Designing a minibinder against a type IV secretion system protein

The target is a type IV secretion system protein from Enterobacterales, or possibly a single domain of it. Its sequence is: MPVKLTRDQTSYGDEIDKFWLTQYVIHRESYDFYSVQVDYTAVGLMSTPNVAESYQSKFKGRNGLDKVLGDSETTRVKINSVILDKPHGVATIRFTTVRRVRSNPVDDQPQRWIAIMGYEYKSLAMNAEQRYVNPLGFRVTSYRVNPEVN

The site is a patch of aromatic and aliphatic side chains, drawn from helices and loops and bordered by charges. The starting design is a 74-residue minibinder: MSDDDYLLEFLANFIKYLRKFEDAEEAKKAVKAFKKVIKEEFGEFVDKKFIDFVFKILDEYLEKVEKREKKKKQ

This is the structural model for those sequences.
Amino acid sequence: MPVKLTRDQTSYGDEIDKFWLTQYVIHRESYDFYSVQVDYTAVGLMSTPNVAESYQSKFKGRNGLDKVLGDSETTRVKINSVILDKPHGVATIRFTTVRRVRSNPVDDQPQRWIAIMGYEYKSLAMNAEQRYVNPLGFRVTSYRVNPEVN
Amino acid sequence: MSDDDYLLEFLANFIKYLRKFEDAEEAKKAVKAFKKVIKEEFGEFVDKKFIDFVFKILDEYLEKVEKREKKKKQ
């Protein structure tokens, strides 16, 4: 059932934009076998096709990340800061990943990253799943991640 | 699936996000922004009594953040 159209706009303000940007980075950059299906779906629903493809390709085929790793490790994400350029729909997000291999008693060393993201909110005919996951029509239009240089 | 259910899921995700706030002023800004969006995007589809219930839940979480901040400063 197509249910609701959102409105086209660049921003819902600092707090709403930070919420959606934060959720996206966590979905896209974390790994947990027991949530991977949910994360994969969320990233797909919140991305333009090109942005989604680079992520989705990691899970394709017998060498897909979820097939290779299973529950042998996790990667957790902590958001350190979010800086917005709301008029242009661009954000800089600094975040930390912590990998844990199940057979290892301690976490790996944290790694720090910078994401530069383009984003928008689009008026879309949404099915029930899209409304559940993405009620405002949030969509990432560009996504680049690099190690934070110190 | 009702519009109430979509709003409850949005609320649940926002509450998880709120739990990470330690600064009461930042939490207050976030709650205010969410209430505004809820009115704008759900107000025509969800009964006002249910929206008021959701707002009460948000206010209760904000109070918890405020109490935690006061304890740390004492």

Binder helix 1 lies across target F19, W20 and P135, with its N-terminal end beside target R131 and Y132. Helix 2 covers target Y12, E15, I16 and L136. All the structures and effects on binding described here come from prediction, and none from laboratory measurement. Each trial makes one or more swaps in the incumbent, the best binder so far.

Trial 1 makes the swaps E26V and A30L in helix 2. Binder E26 sits near the like charge of target E15, which A30 only grazes. The pair is predicted to be strongly deleterious. No reliable complex emerges, so there are no new contacts to read. Removing a repulsion should help, but leucine may be too bulky here, or valine may weaken the helix.

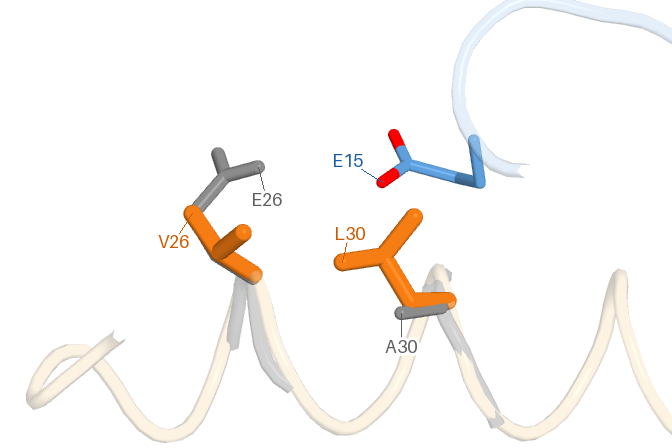
A30L and E26V near target E15, overlaid on the earlier design's pose, with old side chains gray, new ones orange and target residues blue. Here and below, any dashes link polar atoms that lie close in one sampled model; the text counts only contacts that most of the models share.

Trial 2 is V37L, at a helix 2 valine resting against target I16 and L136. It underperforms by a wide margin in silico. Leucine keeps both partners and reaches target Y12, but helix 1 loses its salt bridge to target R131 and its contacts with A128 and L136. The longer side chain probably levers the binder out of position.

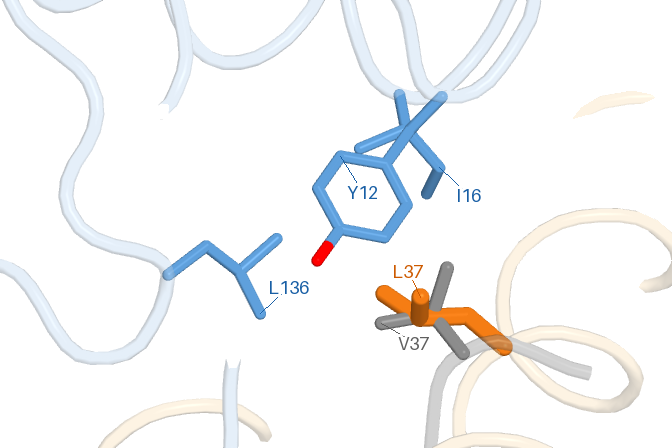
V37L with target Y12, I16 and L136.

Trial 3, E9N, replaces a helix 1 glutamate that lies against target Y132. The swap is predicted to be beneficial and joins the incumbent. Asparagine stays against Y132 and hydrogen bonds to both its backbone and its side chain. A short amide can donate as well as accept, which likely suits this spot and outweighs the loss of a hydrogen bond from the binder's E41 backbone to target K4.

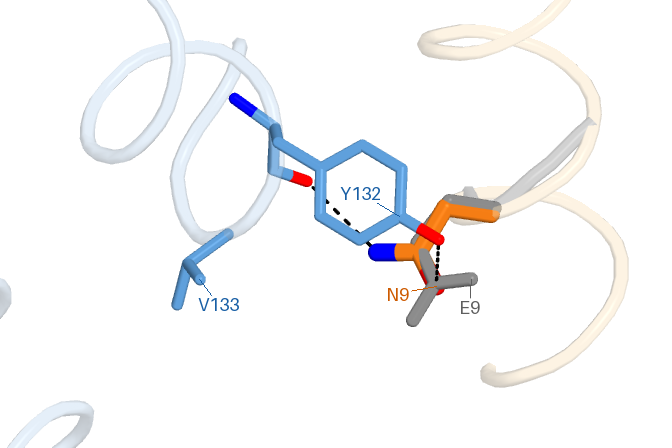
E9N beside target Y132 and V133.

Trial 4 tries D5H, a turn earlier, where the aspartate just brushes target Y132. It is predicted to be neutral, and D5 stays. Histidine settles against Y132 and binder E41 regains its links to target K4, but binder M1 leaves Y132. The gains and the loss may simply cancel.

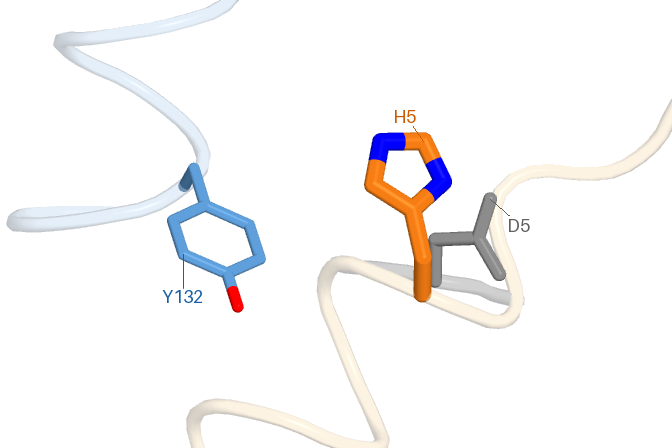
D5H next to target Y132.

Trial 5 combines E40A and E41F in helix 2. Binder E40 has no lasting contact with the target, while E41 hydrogen bonds to target Y12 and leans on L136. The variant badly underperforms in silico. Phenylalanine touches both residues but cannot make the hydrogen bond, and A40 stays clear of the target. The missing bond is a plausible cause, though the two swaps are not separated.

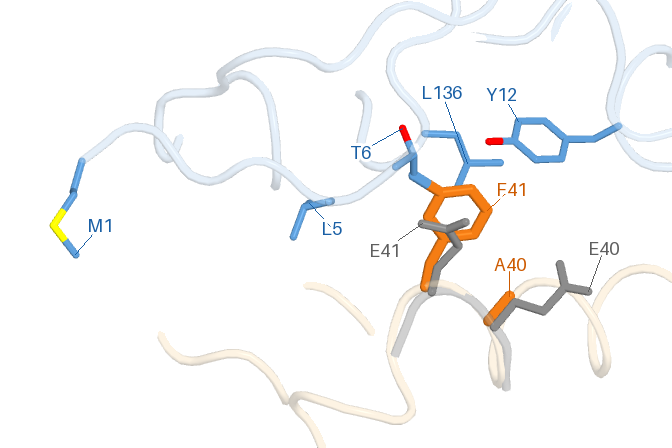
E41F and E40A with target M1, L5, T6, Y12 and L136.

Trial 6 pairs A33L with V37A on successive turns of helix 2. Binder A33 sits against target E15 and I16, and V37 against I16 and L136. The result is predicted to be strongly deleterious, with no dependable binding mode. Enlarging one side chain and shrinking the next may spoil the close fit over target I16.

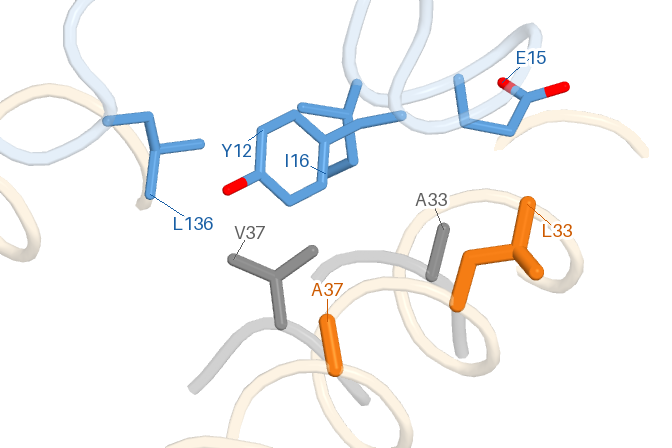
A33L and V37A overlaid on the earlier design's pose, with target Y12, E15, I16 and L136.

Trial 7 brings F14E, Y17F, K29F and F42V. In helix 1, F14 and Y17 both contact target F19, and Y17 also meets T22. In helix 2, K29 lies along target E15 and F42 skims P135. This set falls far below the incumbent in silico and cannot be placed with confidence. A carboxylate beside target F19 would be costly to bury, but any of the swaps could contribute.

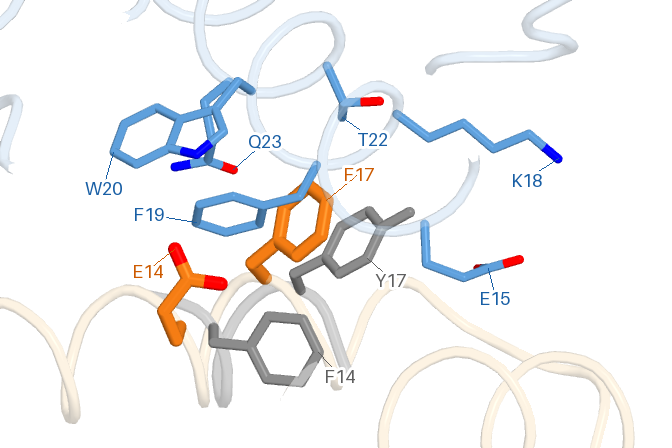
Y17F and F14E overlaid on the earlier design's pose, with target E15, K18, F19, W20, T22 and Q23.

Trial 8 is A33D, at the alanine facing target E15 and I16. It is predicted to be deleterious. Aspartate keeps the same neighbours, and contacts even appear elsewhere: binder Y17 hydrogen bonds to target E15 and touches K18, while binder A30 closes on E15. These apparently do not pay for putting a negative charge between a glutamate and a hydrophobic side chain.

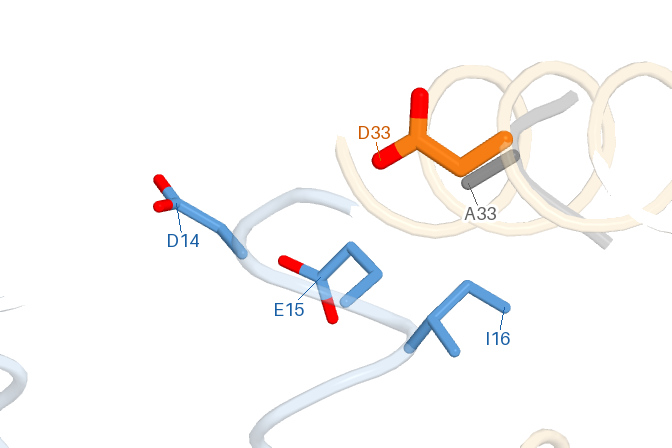
A33D facing target D14, E15 and I16.

Trial 9 makes N13R, F21H, A30N and F45V. Binder N13, in helix 1, makes only glancing contact with target F19 and Q23, as A30 does with target E15. The two loop phenylalanines have no stable target contact in the incumbent. The variant outperforms in silico, and all four swaps are carried forward. R13 lies on target F19 and hydrogen bonds to the V133 backbone, N30 meets target E15, and H21 and V45 stay off the interface. Binder F14 and V37 gain target I16 and Y12 respectively, and E26 is no longer close to target E15. Arginine's long stem and donor-rich tip seem well matched to a ring with backbone beyond it, but no single swap can take the credit.

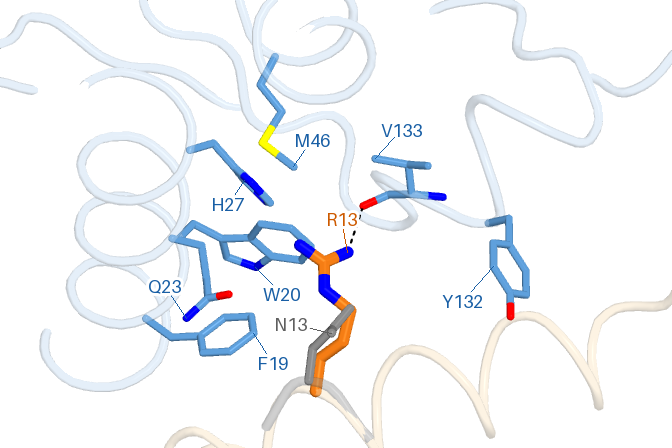
N13R among target F19, W20, Q23, H27, M46, Y132 and V133.

Trial 10 combines Y17W and E41D. Binder Y17 rests on target F19 and T22, while E41 now touches target T6, Y12 and L136 and hydrogen bonds to Y12. The pair is predicted to be strongly deleterious and gives no trustworthy complex. Aspartate may be too short to reach Y12, although the larger ring at position 17 could also be responsible.

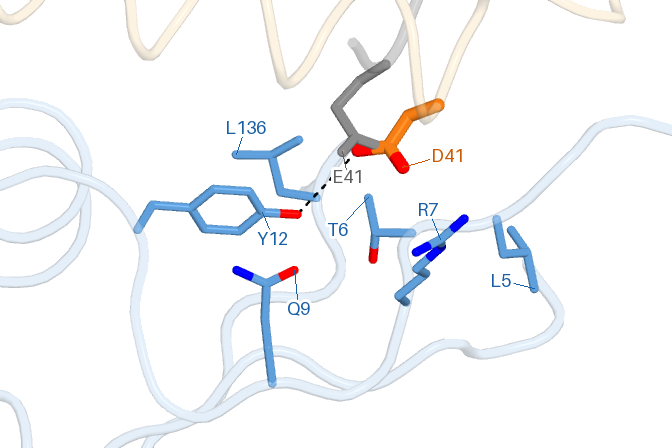
E41D with target L5, T6, R7, Q9, Y12 and L136.

Trial 11 takes Y17W again, now with Y6L. Binder Y6, in helix 1, spans target A128, R131 and Y132, and Y17 has the partners just described. The variant underperforms in silico. Leucine keeps R131 and Y132 but loses A128. Tryptophan contacts target K18 and F19 and hydrogen bonds to T22, and binder R13 gains target W20, so the contacts do not readily explain the decline. The milder outcome does suggest that E41D contributed to the drop in trial 10.

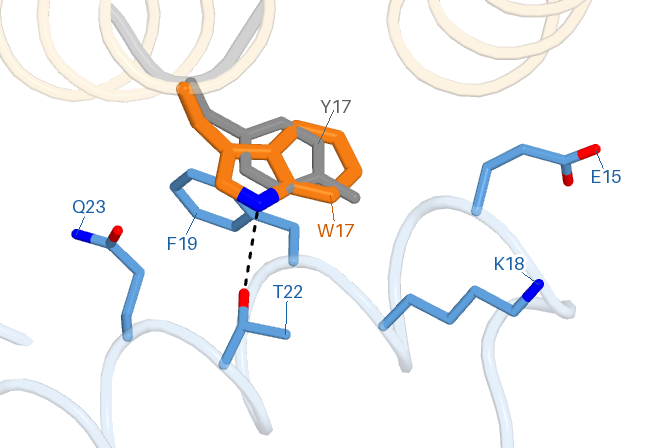
Y17W with target E15, K18, F19, T22 and Q23.

Trial 12 changes the face of helix 1 with Y6F, N9M, F10L and F14M. Binder Y6 and N9 engage the region around target Y132, F10 nests among target F19, W20, P135 and L136, and F14 covers I16 and F19. The set is predicted to be highly deleterious, and the binder's placement becomes uncertain. Methionine cannot reproduce the asparagine's hydrogen bonds, and two rings leave the hydrophobic patch; either loss could matter.

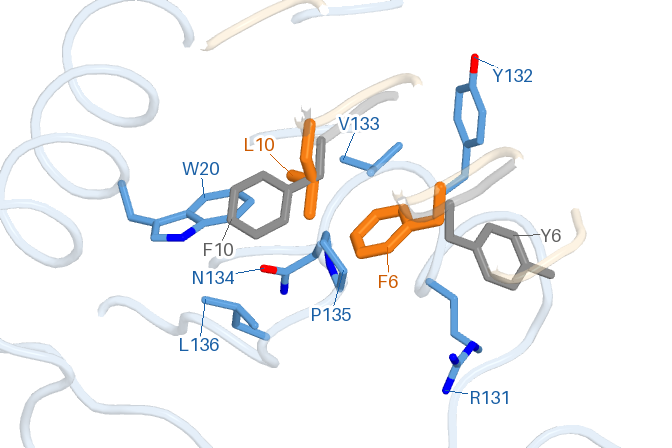
Y6F and F10L overlaid on the earlier design's pose, with target W20, R131, Y132, V133, N134, P135 and L136.

Trial 13 makes F10P, V37S, E40Q and E41D. Binder F10 occupies that same patch, V37 contacts target Y12, I16 and L136, E40 hardly reaches Y12, and E41 hydrogen bonds to it. The variant severely underperforms in silico, with no well-defined complex. Proline probably disrupts helix 1, serine gives up hydrophobic surface, and aspartate again shortens position 41, but their shares cannot be told apart.

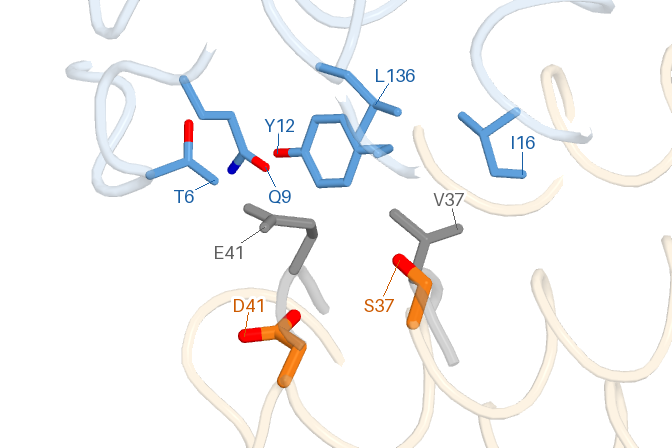
E41D and V37S overlaid on the earlier design's pose, with target T6, Q9, Y12, I16 and L136.

Trial 14 is M1H, in the binder's N-terminal loop, where methionine leans on target Y132. The swap is predicted to be deleterious. Histidine still touches Y132 and binder R13 gains a hydrogen bond to target H27, but binder Y6 and F14 lose target A128 and I16 respectively. The binder may shift and give up packing, while the histidine makes no new bond of its own.

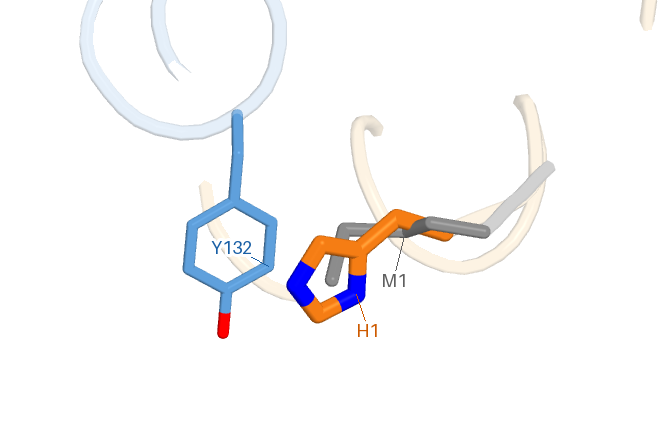
M1H beside target Y132.

Trial 15 pairs D5N with F10W. Binder D5 is at the fringe of target Y132, and F10 sits among target F19, W20, P135 and L136. The pair is predicted to be neutral and is not kept. N5 moves against Y132, and tryptophan retains the phenylalanine's partners while adding target I16. Binder R13 hydrogen bonds to target Q23 and H27, and F42 meets P135. In exchange, the salt bridge to target R131 and the contacts with A128 and T22 disappear. The patch seems to accept a larger ring at some cost to both ends of helix 1.

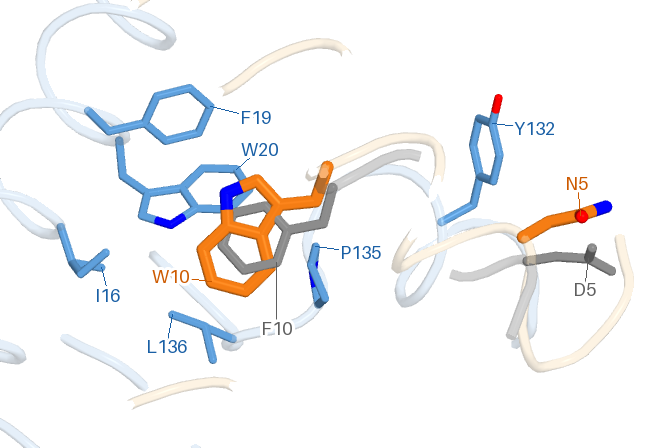
F10W and D5N with target I16, F19, W20, Y132, P135 and L136.

Trial 16 combines M1H with Y6I. Binder M1 touches target Y132, and Y6 touches A128, R131 and Y132. The pair outperforms in silico and becomes the incumbent. H1 now lies against target E129 and Y132 and hydrogen bonds to E129, I6 keeps R131 and Y132, and binder R13 gains target W20. Since M1H alone underperforms, Y6I is what turns the result around, perhaps because the smaller side chain lets histidine reach E129. Whether Y6I would help by itself is untested.

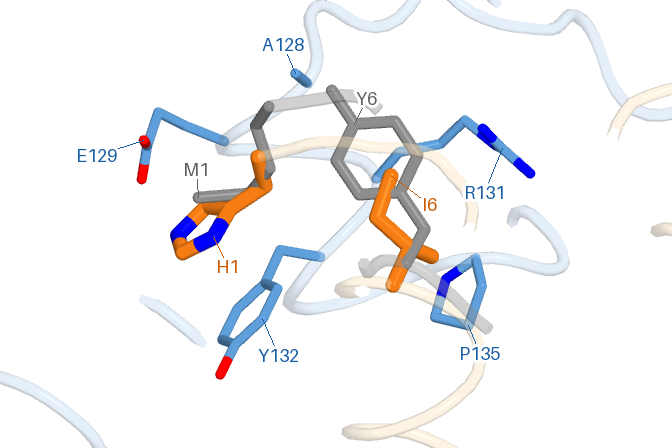
Y6I and M1H with target A128, E129, R131, Y132 and P135.

That variant is the best design overall, and it far outperforms the start in silico, with a confidently predicted interface. It carries M1H, Y6I, E9N, N13R, F21H, A30N and F45V: HSDDDILLNFLARFIKYLRKHEDAEEAKKNVKAFKKVIKEEFGEVVDKKFIDFVFKILDEYLEKVEKREKKKKQ

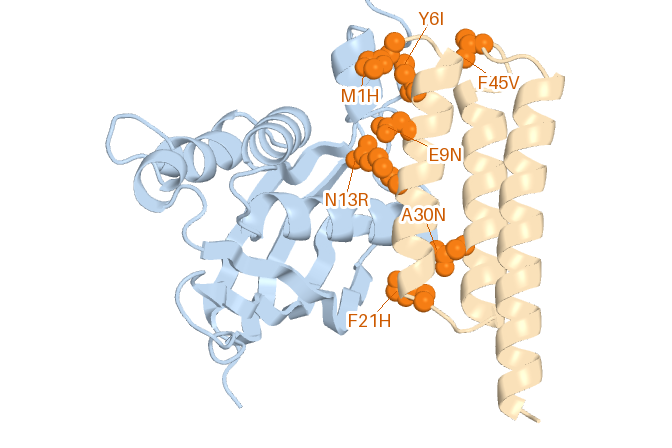
The whole final complex, with the target pale blue, the binder pale orange and the side chains that differ from the start as orange spheres.

The predictions favor a binder that covers the hydrophobic centre of the site, target I16, F19, W20, P135 and L136, with aromatic side chains at positions 10, 14 and 17. Phenylalanine at 10 and 14 and tyrosine at 17 serve well, and no variant with tryptophan at 10 or 17 improves on them. On helix 2, they favor small nonpolar residues over target I16: alanine at 33 and valine at 37.

Around that centre, the favored polar groups have the length to reach a particular partner. Binder N9 bonds to target Y132, R13 to the target V133 backbone, E41 to target Y12, and D3 to target R131. Histidine at position 1 is favored together with isoleucine at 6, but not on its own.

The clearest things to avoid are extra bulk at binder position 37 and a negative charge at 33. With less certainty, because the swaps come in groups, the predictions also disfavor replacing E41, removing the rings at 10 and 14, and putting large hydrophobic residues opposite target E15. Added contacts alone are a poor guide here, since several variants gain them without any improvement in predicted binding.